The target is a GNAT family acetyltransferase from Gammaproteobacteria; the sequence shown may be one domain of it.

Target sequence: MNISITSATLNDVIAITALTHELGYAANETKTQEWLTYILNSATHAVLIAVSGEALCGWIVVEKRISLEAGFKAEITGLVVSTQHRRAGVGNKLVQAAQVWATDLGLTRLAVHSNTTRDASHSFYQSLGFALKKTSHNYEKTI

Starting nanobody, the first parent sequence, with residues numbered sequentially along the chain: EVQLVESGGGVVQPGGSLRLSCVASRIILSSNAMAWYRQTPGNQRDWLATIYTKGSTTYADSVKGRFTVSRDNAKNTVYLQMNSLRPEDTALYYCRDVYSRYWGQGTLVTVSS

The two are predicted to dock like this:
Amino acid sequence: MNISITSATLNDVIAITALTHELGYAANETKTQEWLTYILNSATHAVLIAVSGEALCGWIVVEKRISLEAGFKAEITGLVVSTQHRRAGVGNKLVQAAQVWATDLGLTRLAVHSNTTRDASHSFYQSLGFALKKTSHNYEKTI
Amino acid sequence: EVQLVESGGGVVQPGGSLRLSCVASRIILSSNAMAWYRQTPGNQRDWLATIYTKGSTTYADSVKGRFTVSRDNAKNTVYLQMNSLRPEDTALYYCRDVYSRYWGQGTLVTVSS
């Protein structure tokens, strides 16, 4: 199976929305279009899609981040792969493409946060050479 | 190669109704979300409606309340019921697996008095 990775375009909104929705996330076409438009116009983000033959089967979002104490890094903020293609290496190819994007920006670190309740995600990232650095809590306040 | 065939188009008066059909060979339509689009000459294809594998539906604002997408898994068919048709609904109509980049020939709907 030949899998290619390309940048998303606004022509991908419906497919991205559907893949995200079918995997149980709260997604709708209007919001996806709004958010994708922002990301496509951002110099510090990339959204990449995986295509198998002529069918979209996954997407990844990666962001250039800066912290005052630790400097620049790339961070994967979303990774979604079709359940029909999970064993075909789609996630691996998406992460590799995100790494290339980061390297082209001169970045030397690629990070991701993985939900502690998803053992398969931990194994996946470790198989790609990610090392577990820490476990942390996420706090949110409505404002 | 995936082949989707749209049918059911025709000429109808304003306020009328049509039901479009989308039938597939060589794939099972219930396995993926399916969507309807339309296109007028010189313009990009506009998304109209999506039906997800579990049966939930979403609609573009321009057709919400007038169009209904549905699926008959036994017939491997997706439908678009179009009511209260207006002249601006005149277009070539397409159905597609939302993940595919392949387009069929479409079915023409003309709304005119």

The structures and the outcomes described here are both computed, not measured, and may not reflect how these proteins really bind.

The first variant carried three substitutions: Ser31 to Asn in the first CDR, Thr53 to Arg in the second, and Arg101 to Lys in the third. In the parent sequence, Ser31 made only marginal contact with the target's Gln84. Thr53 packed against the target's helical Glu22 and hydrogen-bonded to it through both backbone and side chain. Arg101 packed on Val51 and Glu54 and paired with Glu54 backbone to backbone. The three substitutions together were predicted to weaken binding, so the parent sequence stayed unchanged. Arg53 formed a salt bridge with Glu22, but Lys101 kept only a slight contact with Glu54, and the binder's Tyr52 and Val98 each lost a packing contact. The new charge pair perhaps did not repay those losses, though the three effects cannot be separated.

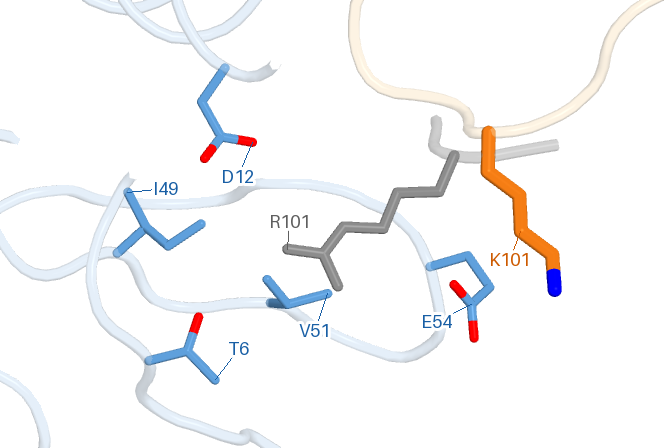
Close-up of Arg101 to Lys, with the old side chain in gray, the new one in orange and the target's Thr6, Asp12, Ile49, Val51 and Glu54 in blue. In every panel, a dashed line is a polar contact in that particular model; only those that persist from model to model count as bonds in the text.

The next variant combined Ala33 to Leu in the first CDR with Tyr102 to Ile in the third. Ala33 lay close to the target's Ala18 and Glu22 but touched them only lightly, and Tyr102 had no lasting contact. The predicted affinity showed a large decline from the parent sequence, which was kept. The model could not place this variant reliably, so its contacts cannot be described. Leu is considerably bulkier than Ala and may have crowded the helix, but the loss of Tyr102 could equally be responsible.

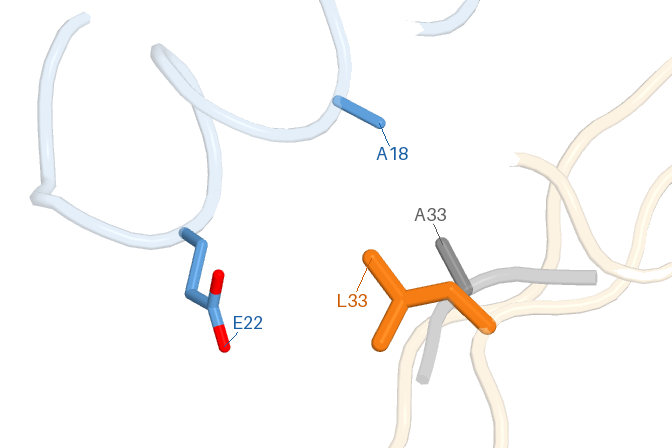
Close-up of Ala33 to Leu, with the target's Ala18 and Glu22.

Thr58 to Ser in the second CDR was then paired with Ser100 to Arg in the third. Thr58 hydrogen-bonded to the target's Glu29, while Ser100 only grazed Glu54 and Ala55. In terms of binding the target, the pair presumably made the binder superior to the parent sequence, and both substitutions were carried forward. Ser58 kept the hydrogen bond to Glu29, as its hydroxyl group allows, and Arg100 now packed on Ala55. The longer side chain at position 100 may have helped by covering more of the target, but neither substitution was tested alone.

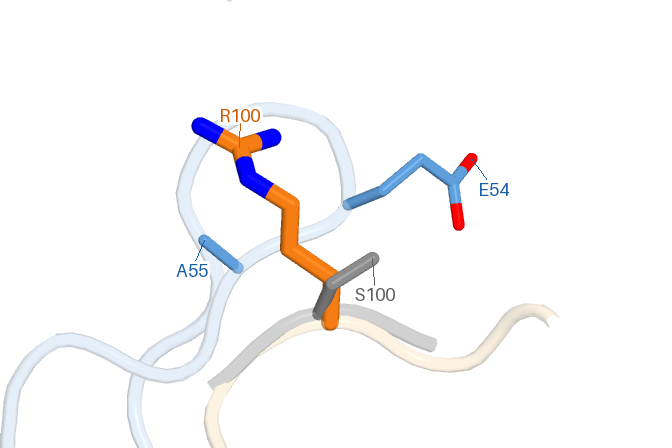
Close-up of Ser100 to Arg, with the target's Glu54 and Ala55.

Position 33 was revisited with Ala33 to Val, alongside Ser56 to Asp in the second CDR. Ala33 still made only light contact with Ala18 and Glu22, and Ser56 was similarly marginal beside the target's His21. In this variant the interaction with the target was predicted to be strengthened, and both substitutions joined the parent sequence. Val33 packed on Ala18 and Glu22, and Asp56 hydrogen-bonded to His21. A moderately larger nonpolar side chain and a new polar partner each offer a plausible reason, and the gain cannot be divided between them.

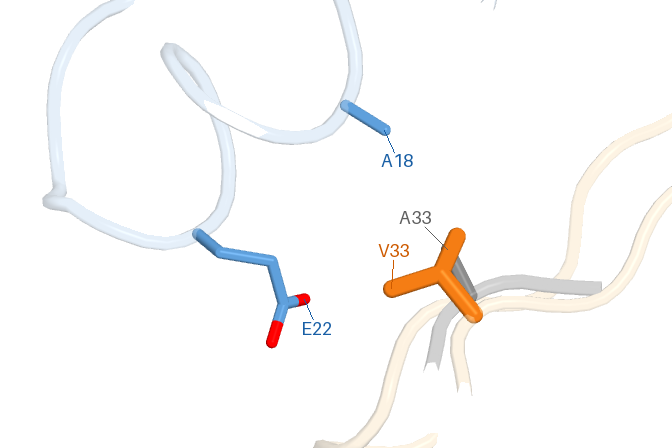
Close-up of Ala33 to Val, with the target's Ala18 and Glu22.

Asp56 to Ala came next, together with Val98 to Arg in the third CDR. Asp56 held its hydrogen bond to His21, and Val98 packed on Ile14 and Ala15, two nonpolar residues of a target helix. With both substitutions in place, the binder was predicted to underperform the parent sequence by a wide margin, and neither was kept. No dependable placement emerged, so the new contacts are unknown. Putting a large, charged side chain where Val met a nonpolar surface is a likely cause, although the loss of Asp56 may also have contributed.

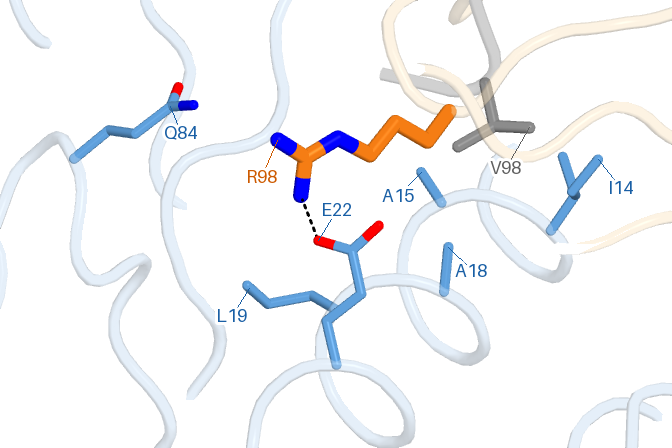
Close-up of Val98 to Arg, with the target's Ile14, Ala15, Ala18, Leu19, Glu22 and Gln84.

Another variant joined Thr50 to Ile in the second CDR with Tyr99 to Leu in the third. Thr50 made slight contact with Ile14 and Glu29. Tyr99 packed on Ala15, Ala18 and Leu19, hydrogen-bonded through its side chain to the backbone of Ala18 and Leu19, and paired backbone to backbone with the target's Leu56. The variant was expected to bind the target about as before, and the parent sequence was retained. Ile50 remained marginal, now also near Ala18. Leu99 kept the packing and the backbone pairing but, having no polar group, lost the side-chain hydrogen bonds; Arg100 also lost its packing on Ala55. Nonpolar packing may account for much of what position 99 contributes.

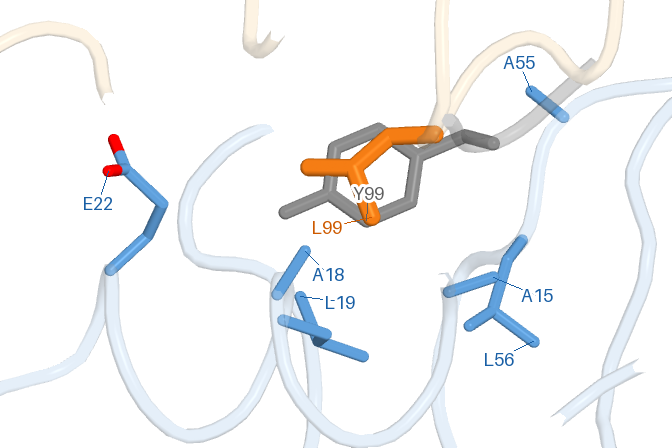
Close-up of Tyr99 to Leu, with the target's Ala15, Ala18, Leu19, Glu22, Ala55 and Leu56.

Tyr52 to Gly and Ser58 to Thr, both in the second CDR, were made together. Tyr52 packed on Ala18, His21 and Glu22 and hydrogen-bonded to Glu29, to which Ser58 also hydrogen-bonded. Binding was predicted to be much weaker with this pair, and the parent sequence was left alone. The model gave no trustworthy arrangement of the complex. Thr58 was the starting residue and had made the same hydrogen bond there, so suspicion falls on Gly52, which has no side chain to replace the aromatic ring. The pairing still prevents a firm assignment.

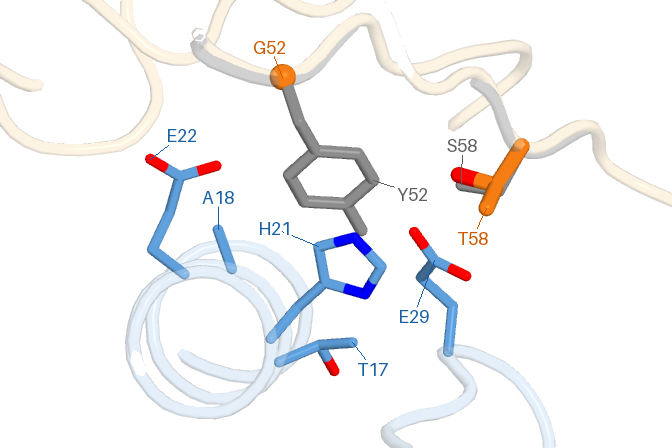
Tyr52 to Gly and Ser58 to Thr, with the variant laid onto the earlier design's pose beside the target's Thr17, Ala18, His21, Glu22 and Glu29.

Tyr99 to Leu then returned in new company: Leu29 to Val in the first CDR and Arg96 to Gln in the third. Neither Leu29 nor Arg96 had a lasting contact with the target, while Tyr99 held the packing and hydrogen bonds already described. The predicted affinity improved on the parent sequence, and all three substitutions were carried forward. Leu99 again kept its packing and its backbone pairing with Leu56. Val98 gained packing on Ala18, and Arg101 gained packing on Glu54 and a side-chain hydrogen bond to its backbone, while Arg100 lost its packing on Ala55. These shifts may explain the gain, but the contacts do not show which substitution caused them.

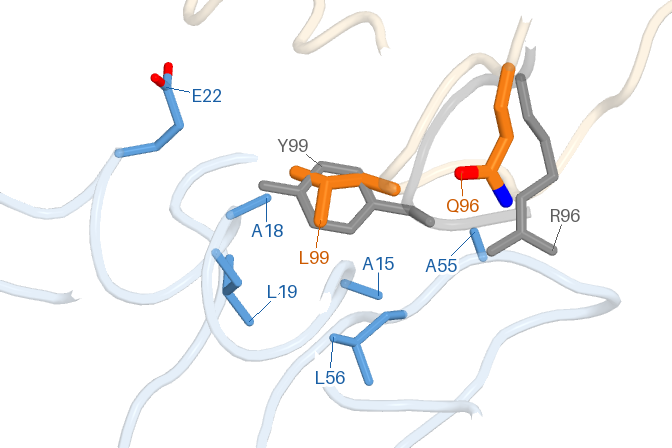
Close-up of Tyr99 to Leu and Arg96 to Gln, with the target's Ala15, Ala18, Leu19, Glu22, Ala55 and Leu56.

The following variant placed Phe at two positions: Tyr52 to Phe and Leu99 to Phe. Tyr52 had its packing on Ala18, His21 and Glu22 and its hydrogen bond to Glu29; Leu99 packed on Ala15, Ala18 and Leu19. In terms of binding the target, the two substitutions presumably made the binder inferior to the parent sequence, which was kept. Phe52 preserved the packing but, lacking a hydroxyl group, lost the hydrogen bond. Phe99 kept its contacts and added Glu22, yet Val98 lost Ala18, and Arg101 lost its packing on Glu54 and its hydrogen bond there. The missing hydroxyl is one likely contributor.

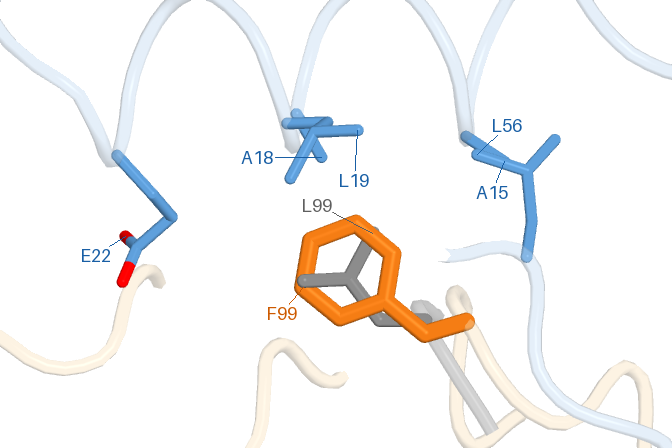
Close-up of Leu99 to Phe, with the target's Ala15, Ala18, Leu19, Glu22 and Leu56.

Tyr52 to Arg was next combined with Ser58 to Val. The two original residues shared Glu29 as a hydrogen-bonding partner, and Tyr52 also packed on the helix around Ala18. In this variant the interaction with the target was predicted to be greatly weakened, and neither substitution was kept. The complex could not be modelled with confidence. Arg gives up the aromatic ring and Val cannot hydrogen-bond through its side chain, so either change could have contributed.

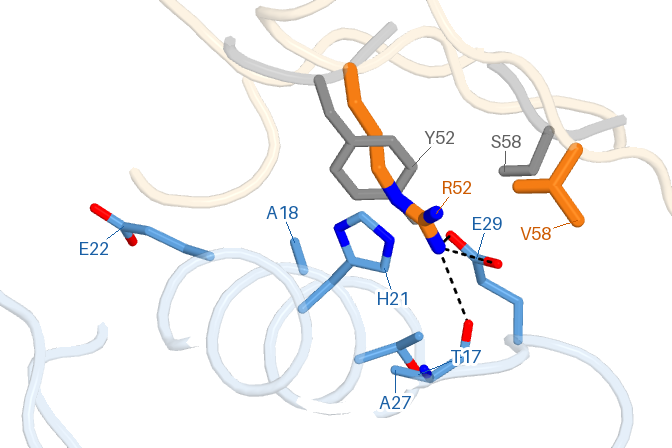
Close-up of Tyr52 to Arg and Ser58 to Val, with the target's Thr17, Ala18, His21, Glu22, Ala27 and Glu29.

Two positions were then returned to their starting residues: Val33 to Ala and Gln96 to Arg. Val33 packed on Ala18 and Glu22, whereas Gln96 had no lasting contact. With both reversals in place, the binder was predicted to underperform the parent sequence, which remained unchanged. Ala33 kept only a faint contact with Ala18, and Arg96 still touched nothing steadily. Thr53 lost its packing and both hydrogen bonds to Glu22, although Arg101 gained a backbone pairing with Glu54. The smaller nonpolar surface of Ala33 is a reasonable explanation, but the part played by Arg96 is unresolved.

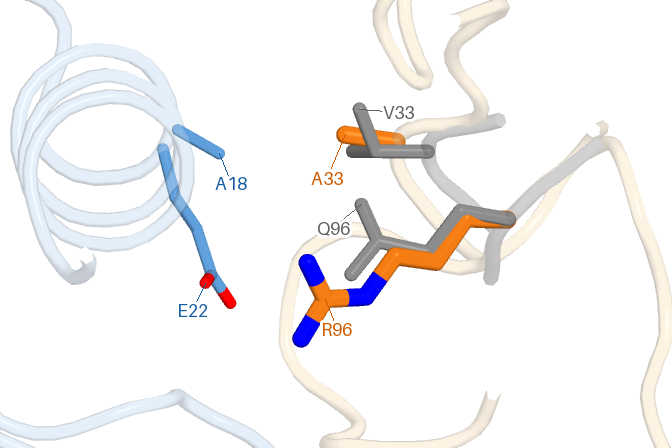
Close-up of Val33 to Ala and Gln96 to Arg, with the target's Ala18 and Glu22.

A triple variant brought Val33 to Ser, Tyr52 to Gln and Arg101 to Gln. Val33 and Tyr52 both packed on the target's helix, and Tyr52 hydrogen-bonded to Glu29. Arg101 now formed a salt bridge with Asp12, packed on Glu54 and hydrogen-bonded through its side chain to the backbone of Glu54. The variant was expected to bind the target far less readily, and the parent sequence stood. No reliable pose was available for comparison. Gln is uncharged and cannot replace the salt bridge, which may be part of the reason, but three contributing residues were changed at once.

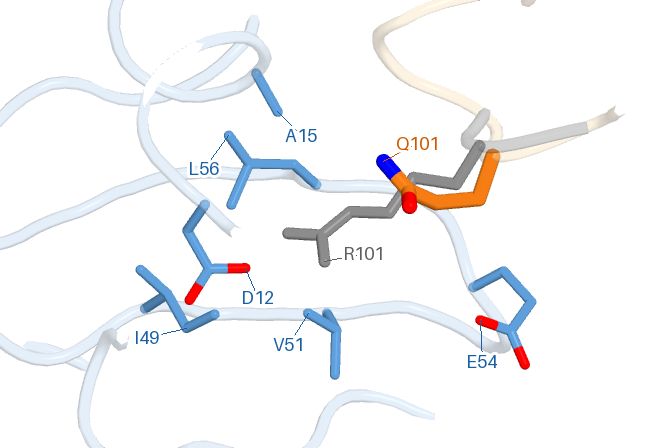
Arg101 to Gln, with the variant laid onto the earlier design's pose beside the target's Asp12, Ala15, Ile49, Val51, Glu54 and Leu56.

Leu99 to Phe was tried again, this time with Tyr52 to His. The parent contacts were as before: Tyr52 on Ala18, His21, Glu22 and Glu29, and Leu99 on Ala15, Ala18 and Leu19. The pair was predicted to make binding much weaker, and neither substitution was carried forward. Phe99 kept all of Leu99's contacts. His52 packed on Ala18 and His21 and hydrogen-bonded to Glu22, but lost Glu29; Tyr37, Val98 and Arg101 each lost a contact too. The earlier variant with Phe99 differed only in having Phe52 and suffered a smaller predicted loss, which suggests that the larger aromatic ring suits position 52 better than His.

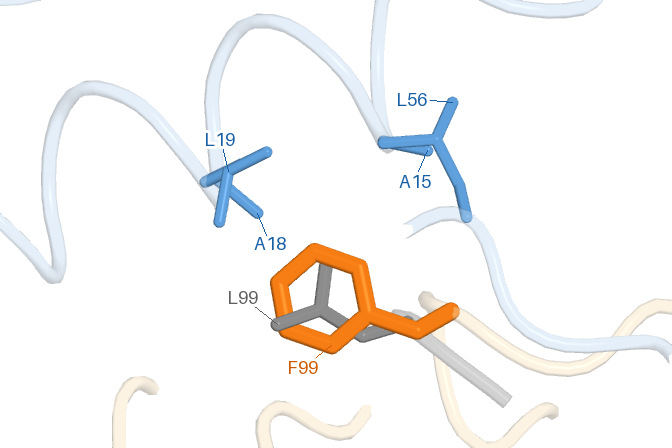
Close-up of Leu99 to Phe, with the target's Ala15, Ala18, Leu19 and Leu56.

Neighboring residues of the second CDR changed together in Tyr52 to Asn and Thr53 to Tyr. Tyr52 supplied its packing and its hydrogen bond to Glu29, and Thr53 packed on Glu22 and hydrogen-bonded to it through backbone and side chain. The predicted affinity fell far below that of the parent sequence, which was retained. The model offered no dependable view of the new contacts. Moving the aromatic ring one position along apparently did not compensate for its loss at position 52, perhaps because Asn is too small to cover the same surface.

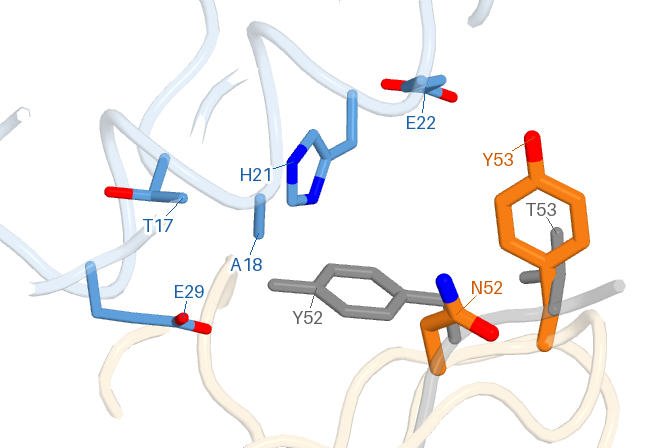
Close-up of Tyr52 to Asn and Thr53 to Tyr, with the target's Thr17, Ala18, His21, Glu22 and Glu29.

Ser58 to Ala was paired with Arg100 to Leu. Ser58 hydrogen-bonded to Glu29, while Arg100 by this stage made only light contact with Glu54, Ala55 and Gln84. In terms of binding the target, the two substitutions presumably left the binder on par with the parent sequence, and they were not adopted. Ala58 retained a slight contact with Glu29 but no hydrogen bond, and Leu100 stayed lightly against Glu54 and Ala55. The hydrogen bond from position 58 may therefore be worth little, unless Leu100 offset its loss.

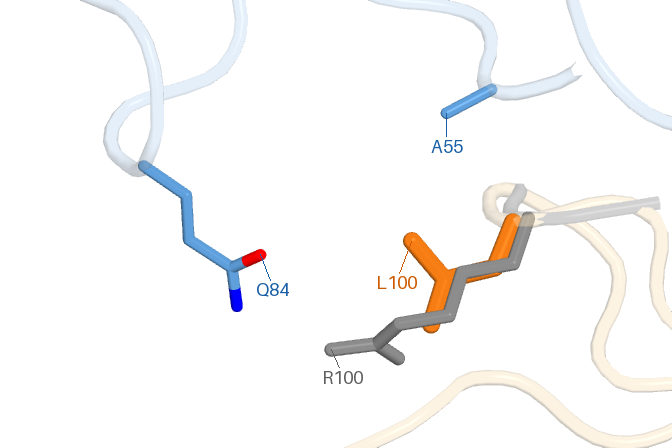
Close-up of Arg100 to Leu, with the target's Ala55 and Gln84.

Thr53 to Ile and Ser58 to Asp formed the next pair. Thr53 had its packing and hydrogen bonds with Glu22, and Ser58 its hydrogen bond to Glu29. In this variant the interaction with the target was predicted to be severely weakened, and the parent sequence was kept. Ile53 had no steady contact. Asp58 packed on Asn28 and hydrogen-bonded to the backbone of Glu29, but Tyr52 lost its own hydrogen bond to Glu29. A negative charge placed beside Glu29 was probably unfavorable, and the loss of Thr53's contacts may have added to the damage.

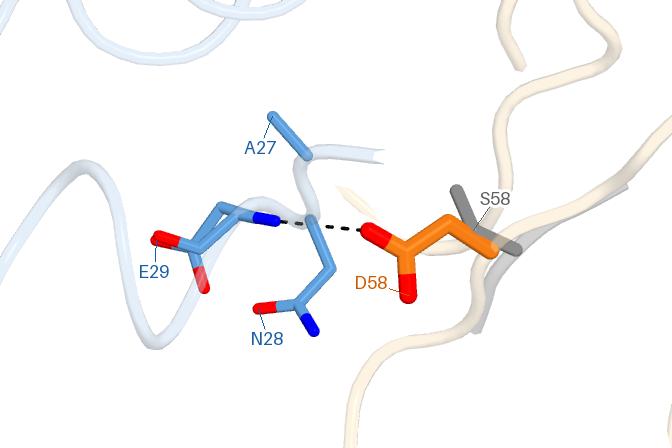
Close-up of Ser58 to Asp, with the target's Ala27, Asn28 and Glu29.

Leu99 to Tyr, a return to the starting residue, was joined by Arg100 to Thr. Leu99 packed on Ala15, Ala18 and Leu19 and paired with the backbone of Leu56; Arg100 made only light contacts. With these substitutions in place, the binder was predicted to underperform the parent sequence, so Leu99 and Arg100 stayed. Tyr99 regained its side-chain hydrogen bonds to the backbone of Ala18 and Leu19 but no longer packed on Ala15. Thr100 packed on Ala55, and Tyr102 gained packing and a hydrogen bond at Glu54. Val98 lost Ala18, and Arg101 lost its packing on Glu54. The contacts, with gains as well as losses, do not clearly explain the decline.

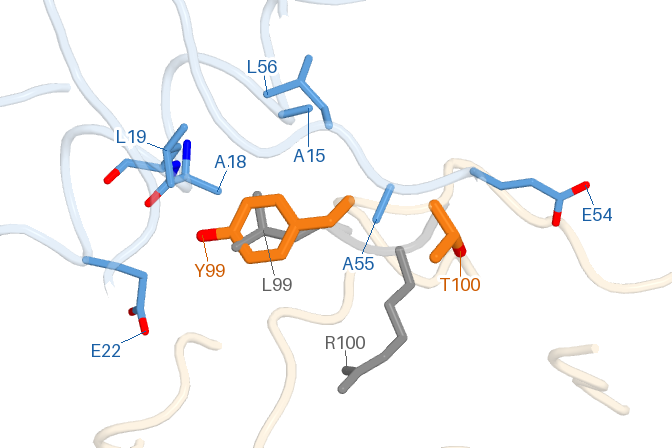
Close-up of Leu99 to Tyr and Arg100 to Thr, with the target's Ala15, Ala18, Leu19, Glu22, Glu54, Ala55 and Leu56.

Another triple variant carried Tyr52 to His, Ser58 to Leu and Arg100 to Asn. Tyr52 and Ser58 both hydrogen-bonded to Glu29, Tyr52 also packed on the helix, and Arg100 was marginal. The variant was expected to bind the target far less readily, and none of the three was adopted. His52 again packed on Ala18 and His21 and hydrogen-bonded to Glu22. Leu58 packed on Glu29, and Asn100 kept slight contacts with Glu54 and Ala55. Both hydrogen bonds to Glu29 were gone, and a nonpolar Leu against that charged residue was probably a poor substitute.

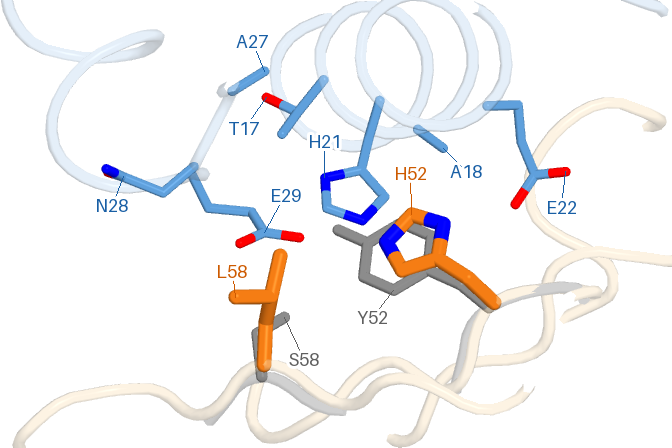
Close-up of Tyr52 to His and Ser58 to Leu, with the target's Thr17, Ala18, His21, Glu22, Ala27, Asn28 and Glu29.

The best design overall was the parent sequence as it stood after Leu29 to Val, Arg96 to Gln and Tyr99 to Leu were added to Thr58 to Ser, Ser100 to Arg, Ala33 to Val and Ser56 to Asp. It was predicted to bind far better than the starting nanobody.

Final sequence: EVQLVESGGGVVQPGGSLRLSCVASRIIVSSNVMAWYRQTPGNQRDWLATIYTKGDTSYADSVKGRFTVSRDNAKNTVYLQMNSLRPEDTALYYCQDVLRRYWGQGTLVTVSS

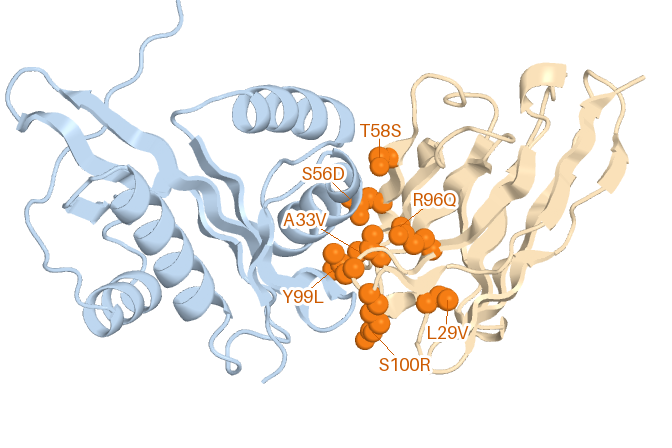
The whole final complex, with the target in pale blue, the binder in pale orange and the side chains that differ from the start shown as orange spheres.

For this target, the predictions favor a binder that sets nonpolar and aromatic side chains against the helical surface formed by Ile14, Ala15, Ala18 and Leu19, and surrounds them with polar partners for the charged residues nearby. Position 52 stands out: Tyr both packs and reaches Glu29, and every variant that replaced it was predicted to be worse, with Phe apparently less harmful than His. Position 33 favors Val; Ala seems too small, while Leu and Ser appeared only in variants with large predicted losses. Val98 suits its nonpolar surroundings, and Arg there is best avoided. At position 99, Leu is favored, although Tyr and Phe were judged alongside other changes.

Around this core, Thr53 is worth keeping for Glu22, and Asp56 for His21. Position 58 favors a small side chain: Ser or Thr can hydrogen-bond to Glu29, Ala may be tolerated, and Asp, Val and Leu all accompanied large predicted declines. Arg101 is favored for its contacts with Asp12 and Glu54, and neither Lys nor Gln proved an adequate replacement in the combinations tried. Position 100 looks more permissive, since Leu could stand in for Arg without a clear predicted cost. Tyr37 and Trp47, which pack on Ile14 from the framework, were never varied, so their importance is inferred from contacts alone. Because the substitutions were always made in groups, these preferences are guides for further single-residue tests, not settled rules.